The binder covers a patch of a phage-related protein from Legionella where a loop rich in proline and other nonpolar residues lies beside strands and turns bearing several lysines. The binder is a nanobody, with three variable loops (CDR1 to CDR3) on a supporting framework.

Target: MYLRKILTAVFYRKPNGIEPVRAWLKLLSKSDKKIIGEDIREVEYHWPIGMPKVKYLDKKLWEVRSDVTENKTARIFFTTDKNNMILLHGLFKKSRKTPPKDLEIAHERKDNALKSGGG

Starting nanobody: QVQLVESGGGLVQAGGSLRLSCAASGRTSSLLVMGWFRQAPGKEREFVAAILWDAGDTYYADSVKGRFTISRDNAKNTVYLQMNSLKPEDTAVYYCAAMLKKSDGIYSRSDAYWGQGTQVTVSS

A model of the two together, with the target as the first chain:
Amino acid sequence: MYLRKILTAVFYRKPNGIEPVRAWLKLLSKSDKKIIGEDIREVEYHWPIGMPKVKYLDKKLWEVRSDVTENKTARIFFTTDKNNMILLHGLFKKSRKTPPKDLEIAHERKDNALKSGGG
Amino acid sequence: QVQLVESGGGLVQAGGSLRLSCAASGRTSSLLVMGWFRQAPGKEREFVAAILWDAGDTYYADSVKGRFTISRDNAKNTVYLQMNSLKPEDTAVYYCAAMLKKSDGIYSRSDAYWGQGTQVTVSS
């Protein structure tokens, strides 16, 4: 009997059909994608008490952090709706602080995803 | 620093119901999430249900969806697990778990607090 997911990761989709996190991931190396995918999977299986390193940001906005190759940290913003982990925005950060633009994008996409019911 | 005390376990026939309670004391103003895990003999501890303390969002393992309901009473710092339509497969020690808000906002499984557990036995 294999473990069952608590959440299922899904990509936020813009009205024009683009899925920003999917597009961003396609630009990454195979190694970085694998590390990020494993961390997302850990959130899927262990949410909300047993999950790996995540950051709570505000009002149902969360961030999973992946230490990838070349001393980079990938940061992927997500929200949850029922059993979905909705991946909103991804970036690499050189500093601890999230740029205000990226945080605004993540909150805006979160609000859009939750308004539509996600499911 | 939070202490968790479970109650409500016992012996019940298949198809029956039990209600578990877990009272939190200590730094309860910092509660982030509370939930339940269970461990049957010879098996790994497994997730059952959780509730985000402020938002009230709930999450369930597939094996208990539709049969178990998690709820909370914020004033009493208590989480509940209503277990209906119990099956022999639900027999386990049930553990309350909690996470507290941290100043850096970063959480991992090692940050969880655990209760002592309460035995639930479902007979056929």
């Amino acid at each position: 009997m294999y473990l069952r997911k608590i959440l299922t990761a899904v990509f936020y989709r813009k009205p024009n059909g683009i899925e920003p996190v999917r597009a961003w991931l396609k630009l990454l190396s195979k190694s970085d994608k694998k590390i990020i995918g494993e961390d997302i999977r850990e959130v899927e299986y262990h949410w909300p008490i047993g999950m790996p390193k995540v950051k709570y940001l505000d009002k149902k906005l969360w961030e999973v952090r992946s230490d990838v190759t070349e001393n980079k940290t990938a940061r992927i913003f997500f929200t949850t709706d029922k059993n979905n982990m909705i991946l909103l925005h991804g970036l690499f950060k050189k500093s601890r602080k999230t740029p205000p633009k990226d945080l605004e994008i993540a909150h805006e996409r979160k609000d859009n995803a939750l308004k539509s019911g996600g499911g | 620093q939070v202490q968790l005390v479970e109650s409500g376990g016992g012996l019940v026939q298949a198809g029956g119901s039990l209600r578990l309670s877990c009272a939190a004391s200590g730094r309860t103003s910092s509660l982030l999430v509370m939930g339940w895990f269970r461990q049957a003999p010879g098996k790994e501890r497994e997730f059952v249900a959780a509730i985000l303390w402020d938002a009230g969002d709930t999450y369930y393992a597939d094996s208990v969806k539709g049969r178990f309901t998690i709820s909370r009473d914020n004033a009493k710092n208590t989480v509940y697990l209503q277990m209906n339509s119990l099956k022999p497969e639900d027999t386990a020690v049930y553990y309350c778990a909690a996470m507290l808000k941290k100043s850096d906002g970063i959480y991992s499984r090692s940050d969880a607090y655990w209760g002592q557990g309460t035995q639930v036995t479902v007979s056929s």

Numbering runs sequentially along each chain, with no antibody scheme. All structures and changes in binding here are computed, and none has been checked by measurement. Each variant is built on the best design so far and compared with it.

Binder A50, in CDR2, rests against target P48. What does A50N do?

Result: It is predicted to impair binding greatly, leaving no reliable bound structure. A larger, polar amide probably fits poorly against the proline ring.

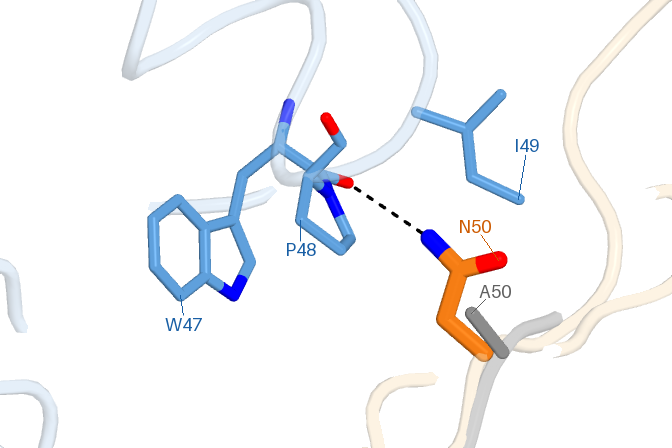
A50N near target W47, P48 and I49, with the old side chain gray, the new one orange and the target's residues blue. Dashes in these pictures mark polar contacts in a single prediction; the text counts only contacts that most of the models share.

Binder A55, also in CDR2, has no consistent contact with the target. How does A55Y fare?

Result: The edit is predicted to improve binding and is carried forward. The tyrosine lies against target K59 and K60. Lysine has a long hydrocarbon stem beneath its charged tip, which likely gives the ring a surface that alanine could not reach.

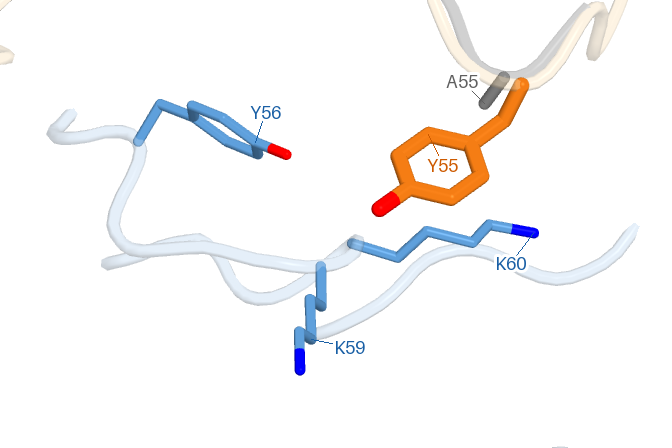
A55Y with target Y56, K59 and K60.

With that tyrosine now against target K59 and K60, what follows from Y55R?

Result: A large impairment of binding is predicted. Arginine still touches target K60 but sets positive charge beside positive charge, and binder D57 loses its salt bridge to that lysine. Repulsion is the likely cause.

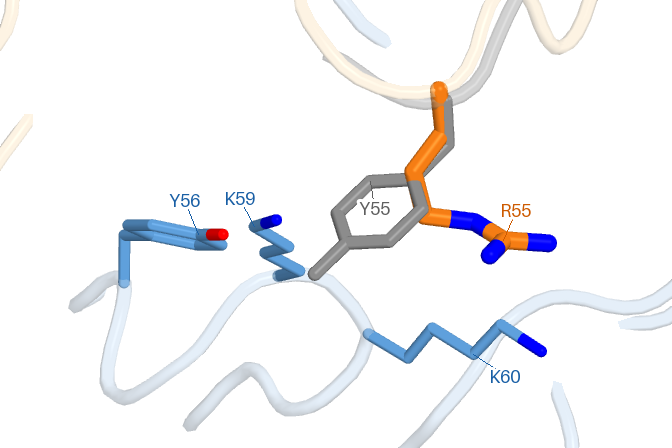
Y55R with target Y56, K59 and K60.

Binder D57, in CDR2, forms a salt bridge with target K60. What is the effect of D57W?

Result: This variant is predicted to impair binding. Tryptophan leans on K60, and binder L52 gains contact with target W62, but binder Y55 loses target K60 and binder Y59 loses target L7. The new packing apparently cannot replace the charge pair and those contacts.

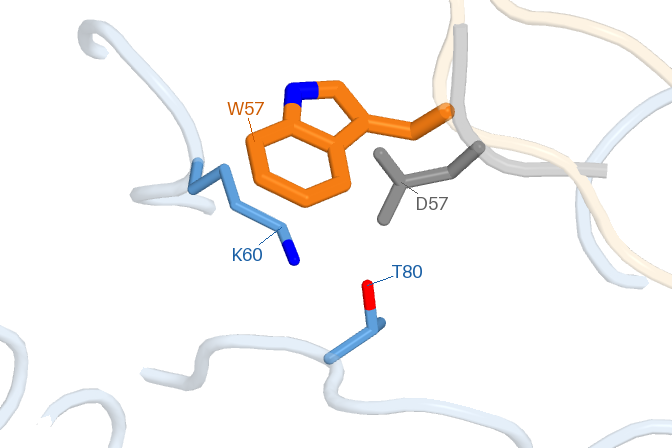
D57W with target K60 and T80.

What about D57N, which swaps the same partner of target K60 for a neutral residue of similar shape?

Result: It is predicted to impair binding sharply. Asparagine only grazes target K60 and T80, and binder L32 loses contact with target Y56. Because the shape hardly changes, the negative charge seems to be what matters.

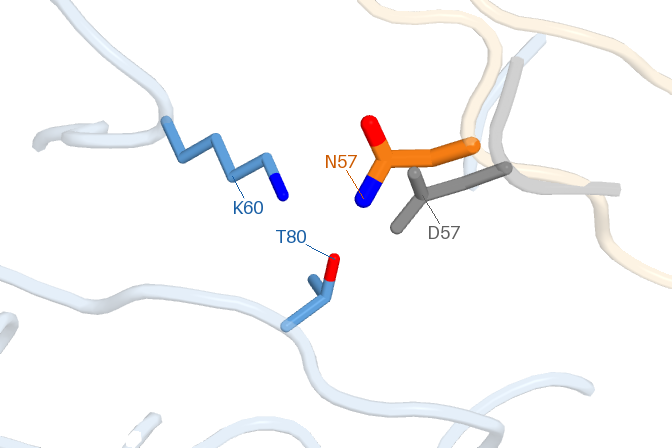
D57N with target K60 and T80.

Binder Y55 lies against target K59 and K60, while binder S108, in CDR3, brushes target M51, P52 and K53. How does Y55R+S108G turn out?

Result: The pair is predicted to impair binding severely. Arginine again brings like charge near target K60, and glycine just skims target M51. Y55R did badly alone, so it could account for the loss, and S108G offers no evident rescue.

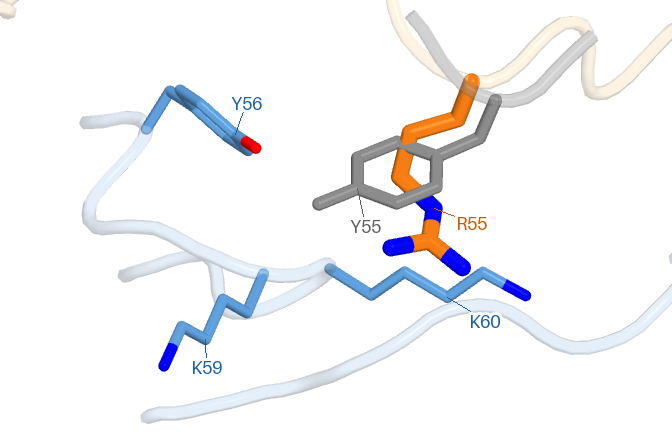
Y55R with target Y56, K59 and K60.

Binder Y59, in CDR2, touches target I6, L7, W47 and P48 and hydrogen-bonds to target T80. What comes of Y59E?

Result: The prediction is that it impairs binding heavily. Glutamate keeps only target W47, although binder L52 picks up target W62. A charged side chain is probably a poor substitute for a ring spanning this nonpolar patch.

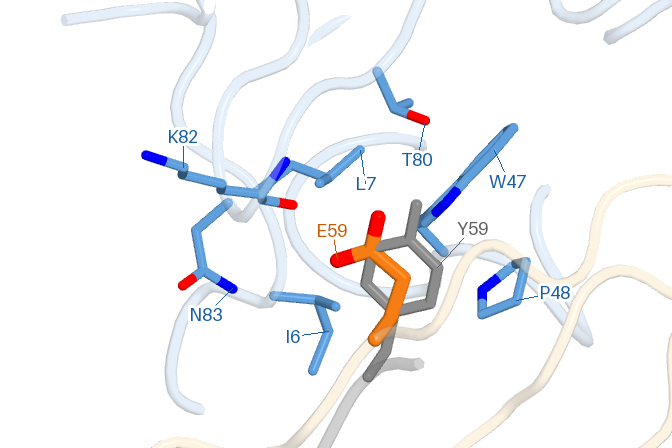
Y59E with target I6, L7, W47, P48 and T80.

Binder D57 pairs with target K60, and binder I106, in CDR3, sits against target K53 and K55. Where does D57K+I106E lead?

Result: Together they are predicted to impair binding greatly. The glutamate forms salt bridges with target R65 and R96, while the lysine has only glancing contact with target T80 and K82. Binder Y59 gains a hydrogen bond to target W47, and binder Y55 loses target K59. Losing the acid at 57 is a plausible cause, but the effect of I106E alone is unknown.

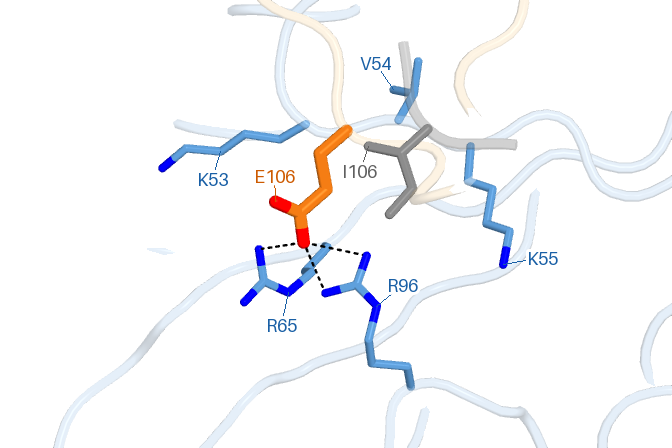
I106E with target K53, K55, R65 and R96.

In CDR2, binder L52 only brushes target P48, whereas binder Y59 spans target I6, L7, W47, P48 and T80. What happens with L52F+Y59G?

Result: This combination is predicted to impair binding by a wide margin. Phenylalanine reaches target W47, P48 and W62, but glycine holds no lasting contact, and binder L32 loses target Y56. The missing tyrosine may outweigh the new ring, though the edits are not tested separately.

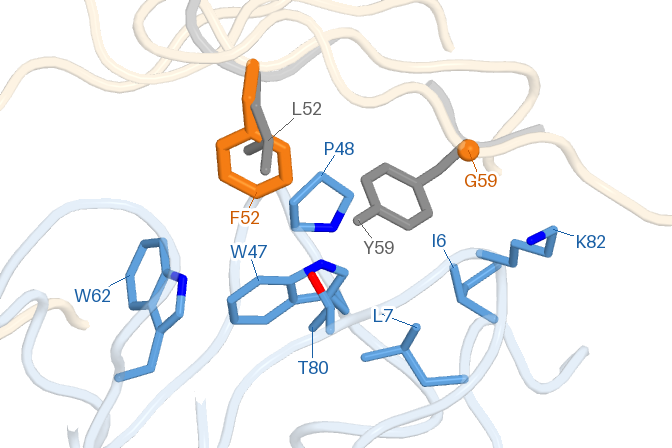
L52F+Y59G with target I6, L7, W47, P48, W62 and T80.

Binder A50 meets target P48, and binder R109, in CDR3, forms a salt bridge with target E42 and touches target G50. How does A50I+R109Y compare?

Result: A severe impairment of binding is predicted, with no dependable placement on the target. Crowding at 50, which would also fit A50N, or loss of the salt bridge could be responsible.

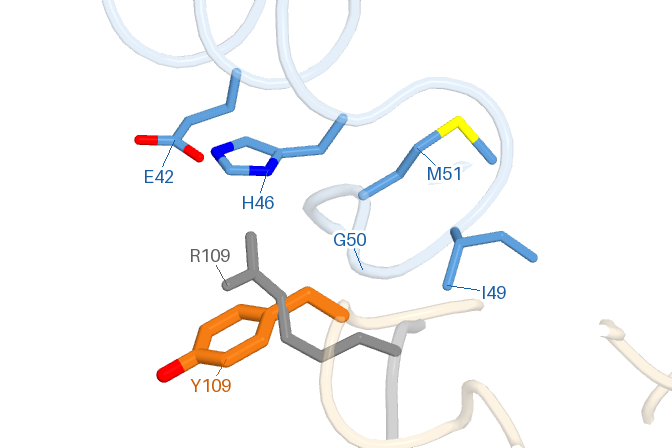
R109Y with target E42, H46, I49, G50 and M51.

Given the light contact of binder L52 with target P48, what does L52R do?

Result: It is predicted to impair binding greatly, and no trustworthy complex emerges. The leucine's contacts do not explain this, though a long, charged residue may be hard to accommodate near a nonpolar surface.

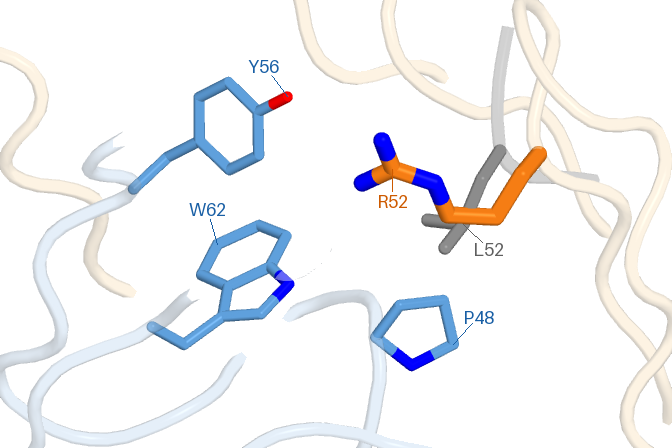
L52R with target P48, Y56 and W62.

Back at binder Y59, which touches target I6, L7, W47, P48 and T80, what does Y59T bring?

Result: The edit is predicted to impair binding. Threonine retains only target W47. Binder Y60 gains a backbone hydrogen bond to target N83, while binder I106 loses target K55. Like glutamate and glycine, threonine seems unable to match the ring's reach.

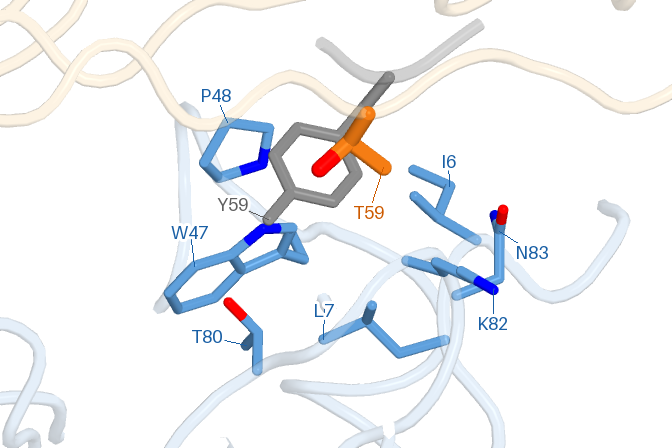
Y59T with target I6, L7, W47, P48 and T80.

Binder M99, in CDR3, lies against target I49. What is the outcome of M99R?

Result: It is predicted to improve binding and joins A55Y in the best design so far. Arginine keeps the I49 contact and hydrogen-bonds to the backbone of target I49 and M51. Binder R109 gains target P52, while binder I106 loses target K55. The arginine's stem probably stands in for methionine while its tip engages backbone carbonyls.

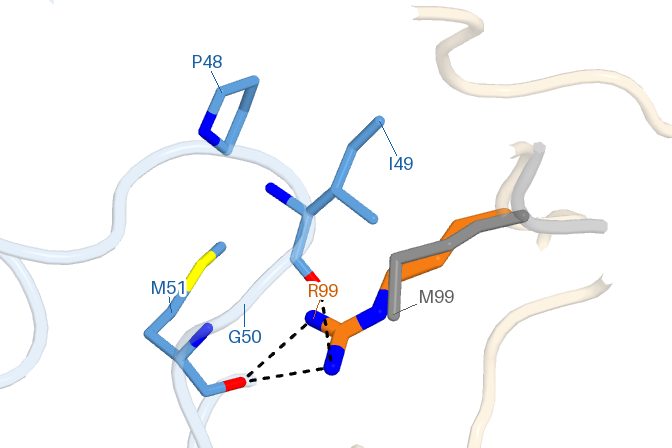
M99R with target P48, I49, G50 and M51.

Binder V33, in CDR1, touches target P48 and I49, and binder D57 pairs with target K60. What should we expect of V33R+D57L?

Result: The variant is predicted to impair binding drastically, with no credible bound arrangement. Arginine may crowd the nonpolar loop, and leucine cannot form the salt bridge, so either edit could be at fault.

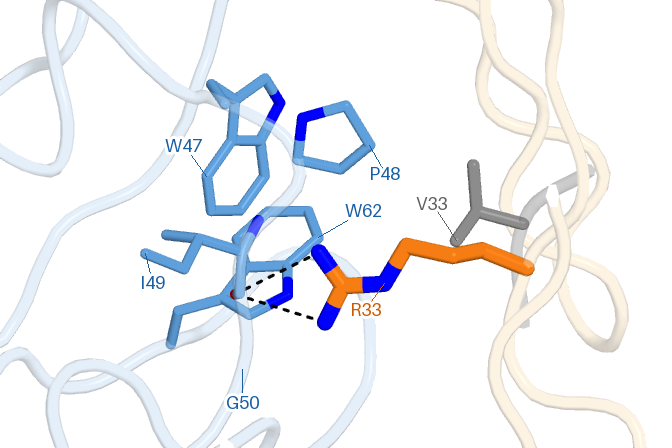
V33R with target W47, P48, I49, G50 and W62.

Binder L32, in CDR1, contacts target Y56 and W62, and binder I106 now contacts target K53, V54 and R65. How does L32V+I106V fare?

Result: The pair is predicted to improve binding, and both edits are kept. The valines touch the same residues as before, and binder K102 gains a backbone hydrogen bond to target K55. Smaller side chains may let the loops settle closer, but neither edit can be credited alone.

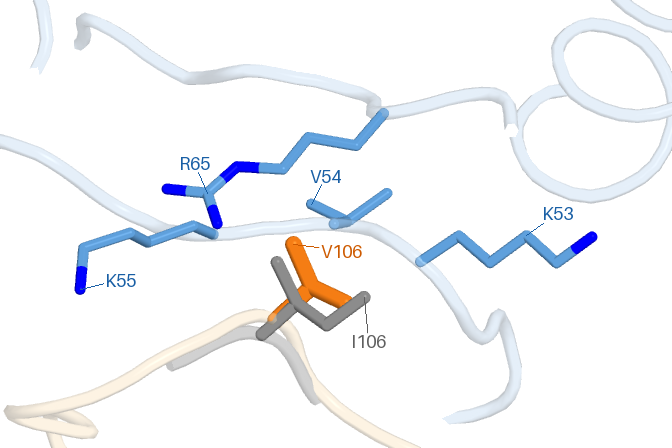
I106V with target K53, V54, K55 and R65.

Binder R99 touches target I49 and hydrogen-bonds to the backbone of target I49 and M51. What does R99P do?

Result: It is predicted to impair binding greatly. Proline still touches I49 but makes neither hydrogen bond. Backbone bonds from binder K102 to target K55 and from binder Y107 to target K53 also vanish, suggesting that the rigid ring distorts CDR3.

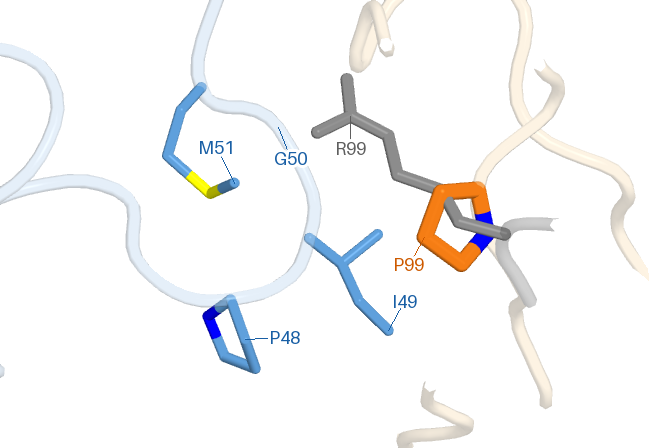
R99P with target P48, I49, G50 and M51.

The best design overall carries L32V+A55Y+M99R+I106V and is predicted to bind far better than the starting nanobody.

Final sequence: QVQLVESGGGLVQAGGSLRLSCAASGRTSSLVVMGWFRQAPGKEREFVAAILWDYGDTYYADSVKGRFTISRDNAKNTVYLQMNSLKPEDTAVYYCAARLKKSDGVYSRSDAYWGQGTQVTVSS

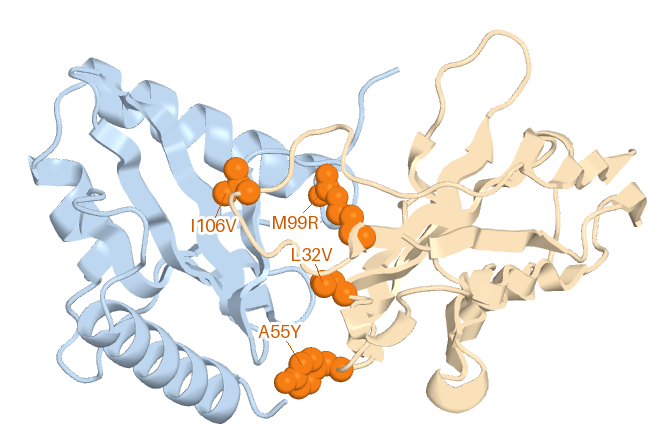
The final complex, with the target pale blue, the binder pale orange and side chains that differ from the start as orange spheres.

The predictions favor a binder that covers target P48 and I49 with nonpolar residues: V33, A50 and A97, plus the framework's F37 and F47. Binder 59 is best left as tyrosine, spanning target I6, L7 and W47 and hydrogen-bonding to T80. Target K59 and K60 suit an aromatic ring at binder 55, with aspartate at 57 to pair with K60.

In CDR3, the models favor arginine at 99 to bond with the target loop's backbone, and they retain binder R109 against target E42 and backbone bonds along target K53 to K55. Valines at binder 32 and 106 are favored as a pair. The changes to avoid, by these predictions, are arginine at binder 52 or 55, loss of the acid at 57 or the ring at 59, proline at 99, and probably larger side chains at 50.